User: What is the target, and where does the binder sit?

Target: MATPKTKSEDPGYDFDNWTEDDETKAILAAVPDVRFIIVERRFVGRLTDGTIIEVPLALSLDEVDELQADYSTPVDQFKAILKKLGGEESAKDFSSRDMVEAAILAEKYFRTLQRVQQAAFPE

Starting nanobody, numbered sequentially: QVQLVESGGGLVQPGGSLRLSCAASRSLDDLFTTGWYRQAPGKERESVASHTFFLKPKYADSVKGRFTISRDNAKNTVYLQMNSLKPEDTAVYYCTTWSFADLGSSWGQGTQVTVSS

This is the structural model for those sequences.
Amino acid sequence: MATPKTKSEDPGYDFDNWTEDDETKAILAAVPDVRFIIVERRFVGRLTDGTIIEVPLALSLDEVDELQADYSTPVDQFKAILKKLGGEESAKDFSSRDMVEAAILAEKYFRTLQRVQQAAFPE
Amino acid sequence: QVQLVESGGGLVQPGGSLRLSCAASRSLDDLFTTGWYRQAPGKERESVASHTFFLKPKYADSVKGRFTISRDNAKNTVYLQMNSLKPEDTAVYYCTTWSFADLGSSWGQGTQVTVSS
Repeated sequence: MATPKTKSEDPGYDFDNWTEDDETKAILAAVPDVRFIIVERRFVGRLTDGTIIEVPLALSLDEVDELQADYSTPVDQFKAILKKLGGEESAKDFSSRDMVEAAILAEKYFRTLQRVQQAAFPE
Repeated sequence: QVQLVESGGGLVQPGGSLRLSCAASRSLDDLFTTGWYRQAPGKERESVASHTFFLKPKYADSVKGRFTISRDNAKNTVYLQMNSLKPEDTAVYYCTTWSFADLGSSWGQGTQVTVSS
């Protein structure tokens, strides 16, 4: 049941004038803009649409043990942390995000945990 | 895309020891998880040991207390110390990593470990 495109539905894609500079700018613009700050031992992430995701940086020994029992990917591990400590709605919203956006946030969180650990035990 | 090269496999008698090495082409700090899998003839590949950078190492029940994963960041090398080896440890051992830059796993070529009298 596919219908052929008509002239009025042609979005006007310009393949012939696309430059390397256009490509570079477009690729950079396609990277999700994910930022974070740290507030009182909480990681506070902001997704591309302005959505805020908060997760503690102080995990209990029980929480660490539960994370270690998890064989899933780091993005799935972050989702599990978020579900437990940030609420099921926040975790559900995160799960619906573009994979690159989700991966950037997860990496920033785990890198932050690593940096806190290294600052506590600098040698 | 990260390159992994295993070494240290060989033939050893039951009760013996081997240390496997895995040289990585990138800093180990850029790898989220490092680990070892093994595959015995006719069996599914199984996780043996893994280490996610801020977590404690994790081991399969069959190797707990006998195997130790470790790393040397200066050498970009991951190790598996295997003690008290048994015939059932006979397998090809693979070094593996997961990284955010690759959004996926990378695997070495494998090194054969054979435990027999």

Expert: The target is a tail assembly chaperone from Microbacteriaceae, possibly just one domain. The nanobody sits on a mostly helical surface, where target Leu67, Pro74, Phe110 and Leu113 lie among polar residues such as Gln68 and Arg111. All structures and binding changes here are computed, not measured.

User: With leucine in place of binder Phe32, tyrosine in place of Leu55 and asparagine in place of Phe100, does the nanobody hold on as well?

Expert: No, it is predicted to hold far less well, with no reliable pose. Phe32 (CDR1) and Phe100 (CDR3) normally flank target Pro74, while Leu55 (CDR2) meets target Leu67 and Gln68. No single edit can be blamed.

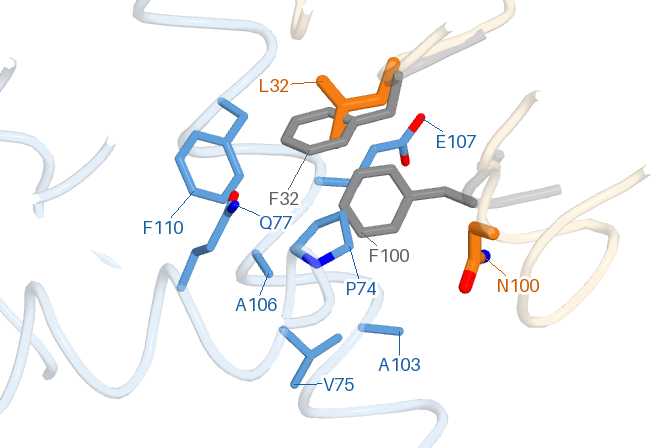
Leu32 and Asn100 laid onto the starting pose near target Pro74 and Phe110, with old side chains gray, new ones orange and target residues blue. Dashes in these pictures mark polar contacts in a single prediction; the text goes by what most predictions agree on, which may be fewer bonds.

User: What follows from glutamine in place of Asp29, valine in place of Phe32 and asparagine in place of Phe100?

Expert: Predicted binding becomes much weaker, again without a dependable pose. Asp29 bonds to target Arg111 through its backbone, which glutamine could also do, so the lost rings are likelier culprits.

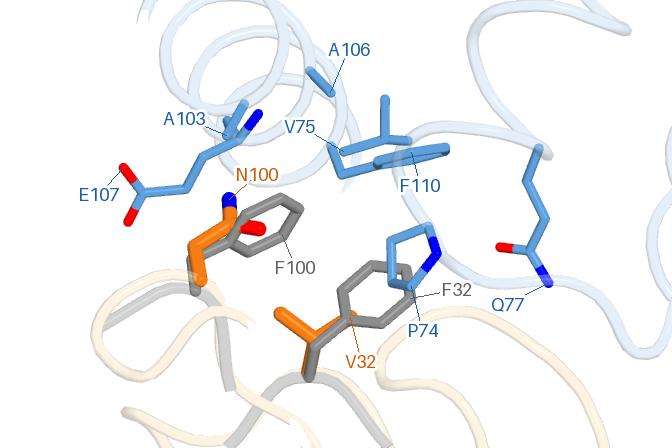
Val32 and Asn100 laid onto the starting pose near target Pro74 and Phe110.

User: Is proline in place of Lys56 a help, a hindrance or neither?

Expert: A predicted help, and it joins the baseline, the best design so far. Both residues touch target Gln68 and hydrogen-bond to it through the backbone. Contacts don't explain the gain; proline may stiffen CDR2.

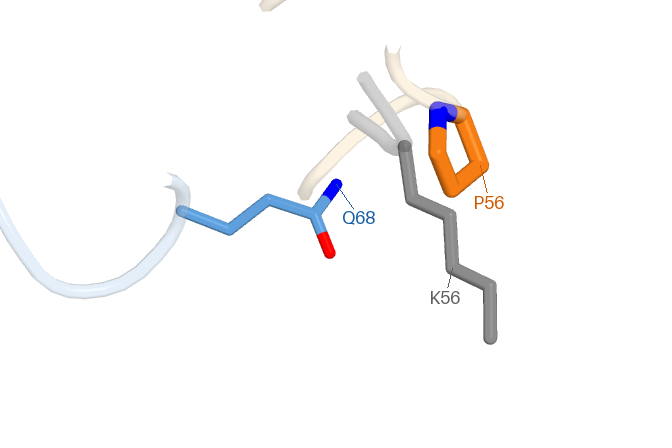
Proline in place of Lys56, beside target Gln68.

User: Should I prioritize tryptophan in place of Phe53?

Expert: Yes, predicted binding rises sharply, and the edit is kept. The larger ring retains target Phe110, Arg111 and Gln114 and also reaches Glu107, probably covering more of that helix. Binder Asp30 gains a salt bridge to target Arg111.

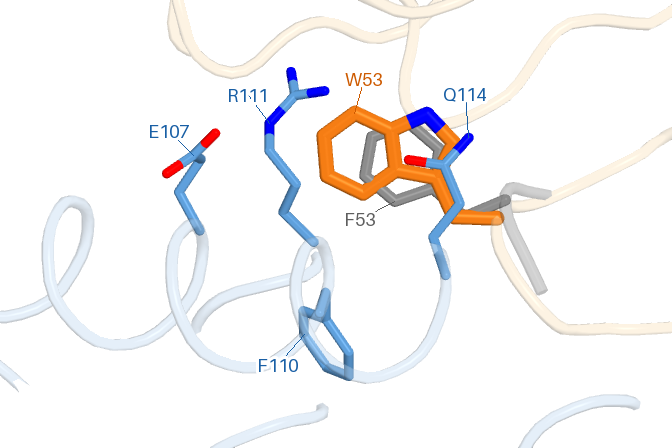
Tryptophan in place of Phe53, against target Glu107, Phe110, Arg111 and Gln114.

User: Does methionine in place of Phe32 bind more tightly than the baseline?

Expert: No, predicted binding is weaker. Methionine still touches target Pro74 and Phe110, but a flexible chain may fit them less snugly than a flat ring.

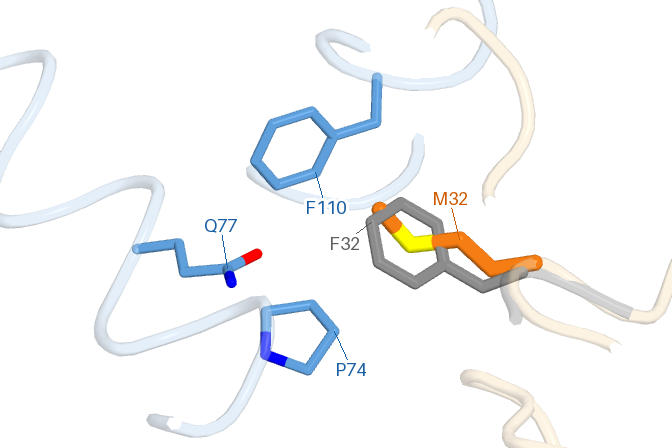
Methionine in place of Phe32, near target Pro74 and Phe110.

User: With isoleucine in place of Thr52, tyrosine in place of Phe54 and glycine in place of Leu55, does the variant bind less well?

Expert: No, it is predicted to bind better, and all three edits carry forward. Ile52 gains contact with target Gln68. Tyr54 keeps target Leu67, Phe110 and Leu113, adds Leu59, Val64 and Gln68, and hydrogen-bonds to Gln77. Gly55 gives up leucine's packing, perhaps making room for the ring. Binder Pro56 and Lys58 lose their hydrogen bonds to target Gln68. The credit cannot be divided among the edits.

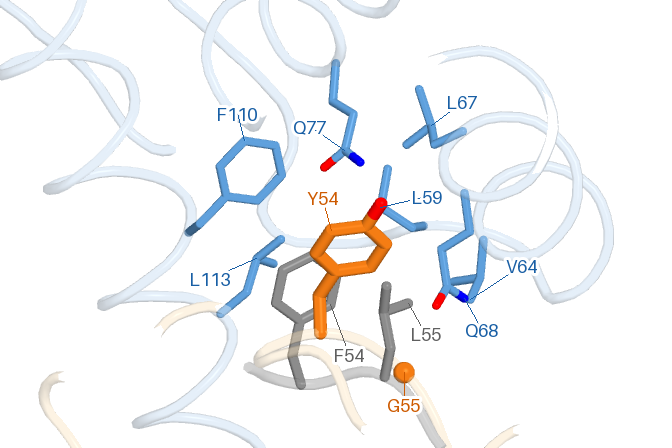
Tyr54 and Gly55 near target Val64, Leu67, Gln77 and Phe110.

User: Does the binder hold on as well with valine in place of Phe100?

Expert: No, far less well in the prediction. Phenylalanine spans target Pro74, Ala103, Ala106 and Glu107; valine reaches only Glu107. The small alanines seem to leave a space that takes a large side chain to fill.

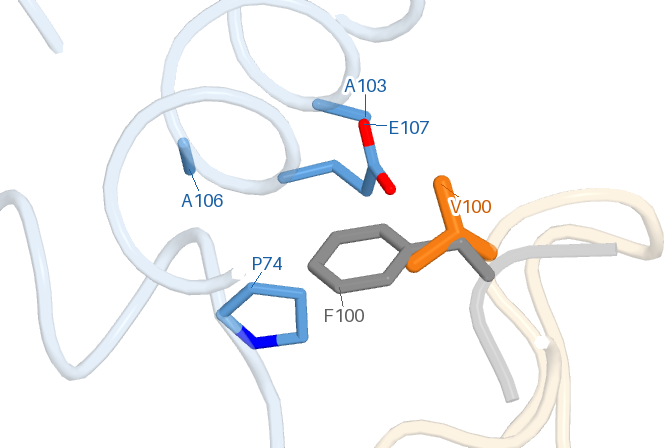
Valine in place of Phe100, near target Pro74, Ala103, Ala106 and Glu107.

User: What does asparagine in place of Lys58 do?

Expert: Computed binding weakens. Lysine only brushes target Asp65 and Gln68, and asparagine just Gln68. Losing a positive charge near Asp65 may be the cost.

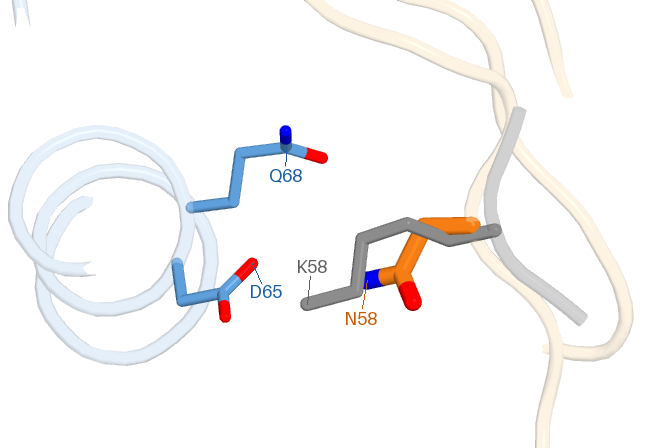
Asparagine in place of Lys58, near target Asp65 and Gln68.

User: What is your verdict on glutamate in place of Asp29, isoleucine in place of Tyr54 and arginine in place of Lys58?

Expert: A large predicted hindrance. Glu29 keeps the backbone bond to target Arg111, and Arg58 gains a salt bridge to target Asp65. But of tyrosine's partners, Ile54 retains only target Val64. That emptied pocket is the likeliest cause, though it isn't isolated.

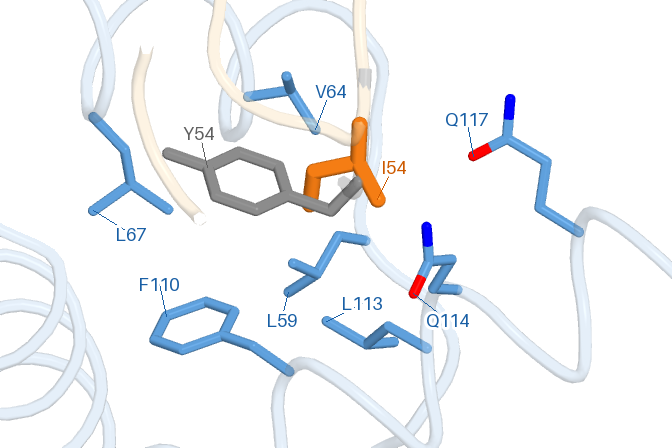
Isoleucine in place of Tyr54, near target Val64, Leu67 and Phe110.

User: Should I prioritize phenylalanine in place of Tyr54?

Expert: No particular reason; predicted binding is about the same, so tyrosine stays. The hydrogen bond to target Gln77 goes, but the ring still meets Leu59, Val64, Leu67, Phe110 and Leu113. The ring appears to matter more than the hydroxyl, although new bonds from binder Tyr37 and Ser50 may compensate.

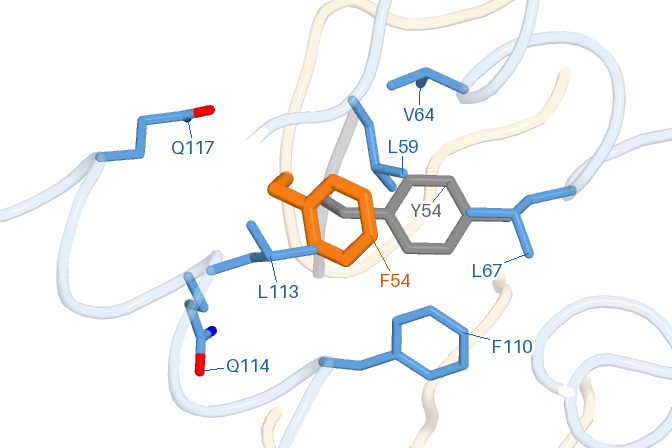
Phenylalanine in place of Tyr54, among target Leu59, Val64, Leu67, Phe110 and Leu113.

User: Does tyrosine in place of Trp53 bind more tightly?

Expert: No, predicted binding is much weaker. Tyrosine keeps target Phe110 and Gln114 but loses Glu107 and Arg111, and neighboring Tyr54 slips off target Leu59 and Leu67. Tryptophan's breadth may help seat the whole loop.

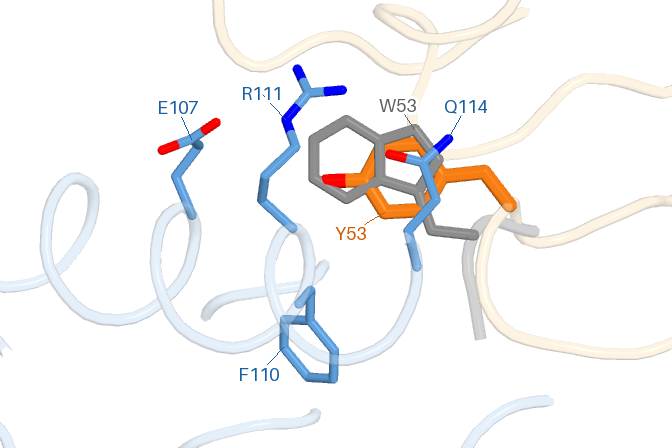
Tyrosine in place of Trp53, near target Phe110 and Gln114.

User: With tyrosine in place of Ile52, phenylalanine in place of Trp53 and proline in place of Ala101, does the variant bind less well?

Expert: Yes, far less well, as modelled. Tyr52 adds target Ser72, and position 101 makes no steady contact either way. Phe53 loses target Glu107, and binder Asp30 loses its salt bridge. The smaller ring at 53 is a plausible cause.

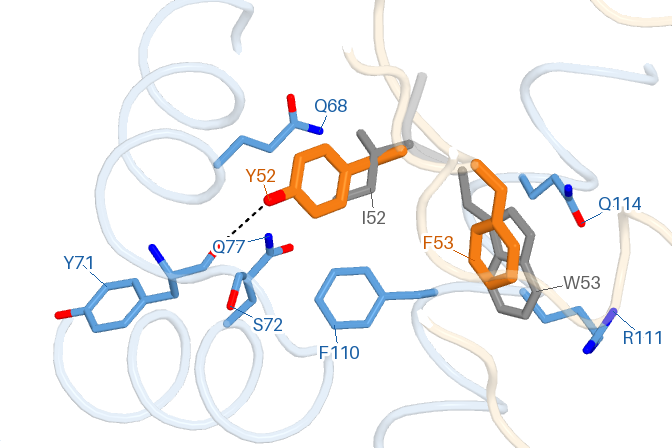
Tyr52 and Phe53 near target Gln68, Ser72, Phe110 and Arg111.

User: Does the binder hold on as well with leucine in place of Tyr54?

Expert: No, its predicted hold is far poorer, and no convincing pose emerges. Leucine is hydrophobic, but apparently cannot span the target pocket from Leu59 to Leu113 as either ring does.

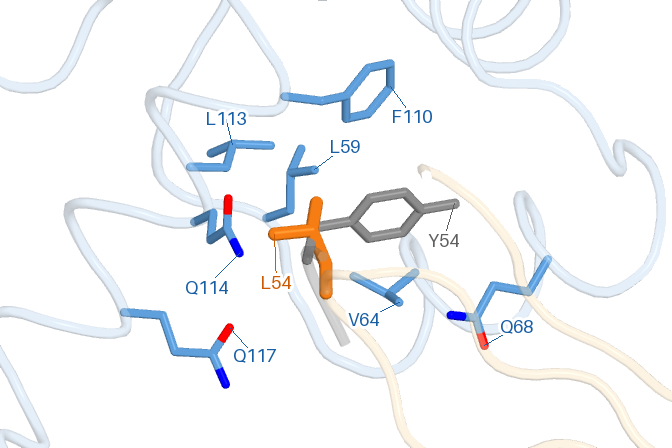
Leu54 laid onto the baseline's pose near target Leu59, Val64, Phe110 and Leu113.

User: What is the consequence of phenylalanine in place of Trp53 on its own?

Expert: Predicted binding becomes much weaker. Contact with target Glu107 goes, while binder Tyr54 loses target Leu67 and binder Phe100 loses target Ala106. This edit alone could account for the setback in the variant with Tyr52 and Pro101.

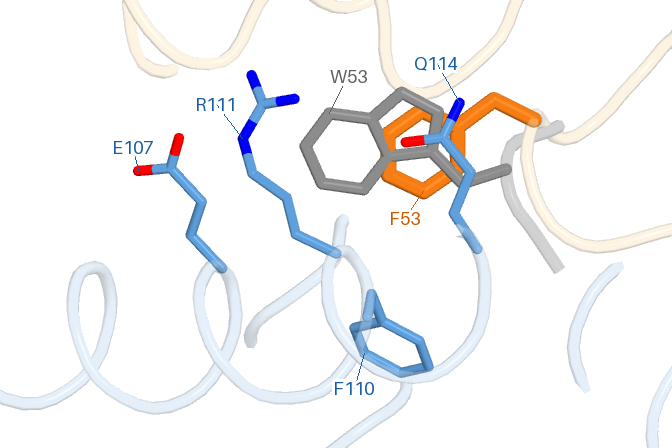
Phenylalanine in place of Trp53, near target Glu107, Phe110, Arg111 and Gln114.

User: Do glutamine in place of Asp30, lysine in place of Phe100 and tryptophan in place of Leu103 help or hinder?

Expert: They are predicted to hinder greatly, leaving no trustworthy pose. Glutamine cannot form the salt bridge to target Arg111, lysine brings charge to a largely nonpolar patch, and tryptophan may crowd target Met99, which leucine touches. Any of these could contribute.

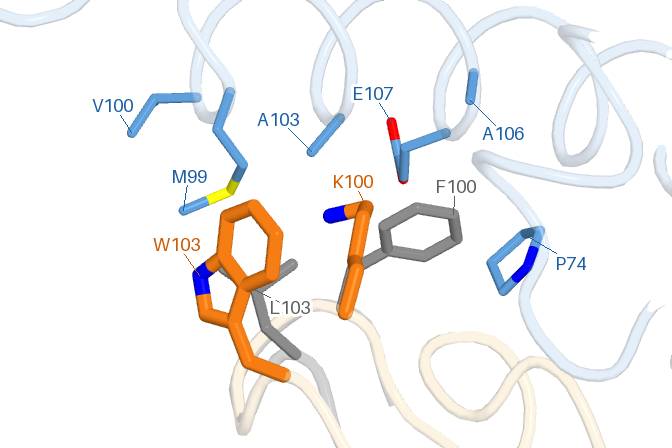
Lys100 and Trp103 laid onto the baseline's pose near target Pro74, Met99 and Ala103.

User: Should I prioritize aspartate in place of Lys58?

Expert: No, predicted binding falls steeply, and the pose becomes uncertain. Aspartate probably repels target Asp65, which fits the milder loss with neutral asparagine.

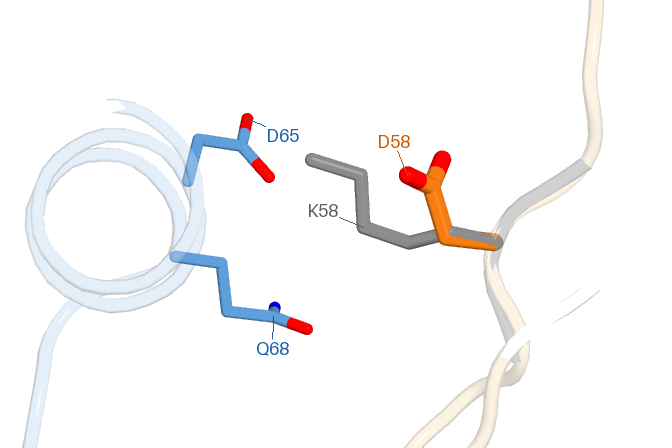
Asp58 laid onto the baseline's pose near target Asp65 and Gln68.

User: Which design comes out best?

Expert: The one carrying Ile52, Trp53, Tyr54, Gly55 and Pro56, all in CDR2. It is predicted to bind far better than the start, with a confidently modelled interface.

Final sequence: QVQLVESGGGLVQPGGSLRLSCAASRSLDDLFTTGWYRQAPGKERESVASHIWYGPPKYADSVKGRFTISRDNAKNTVYLQMNSLKPEDTAVYYCTTWSFADLGSSWGQGTQVTVSS

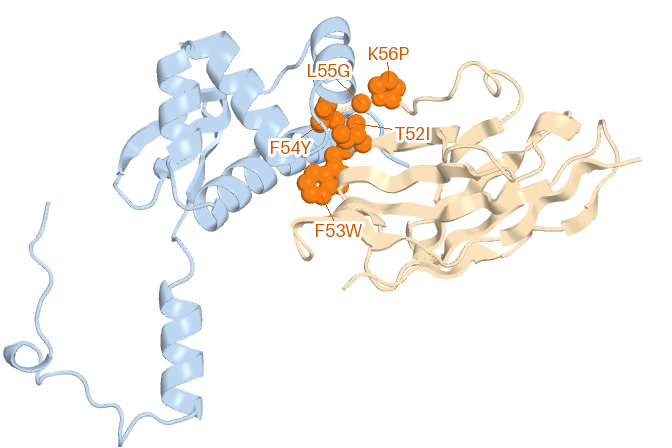
The final complex, target pale blue and binder pale orange, with side chains that differ from the start as orange spheres.

User: What does this target want from a binder?

Expert: The predictions favor aromatic rings around target Phe110 and Pro74. On the binder, that means tryptophan at 53 along the target helix from Glu107 to Gln114, tyrosine or phenylalanine at 54 in the hydrophobic pocket, and phenylalanine at 32 and 100 beside target Pro74.

They also favor proline at 56 and lysine at 58, near target Asp65. Ile52 and Gly55 are supported only as a package with Tyr54. Binder Asp30 pairs with target Arg111, and binder Trp98 and Leu103 add packing, though none is tested alone.

The predictions argue against smaller rings at 53, aliphatic replacements at 32, 54 or 100, and removing or reversing the positive charge at 58.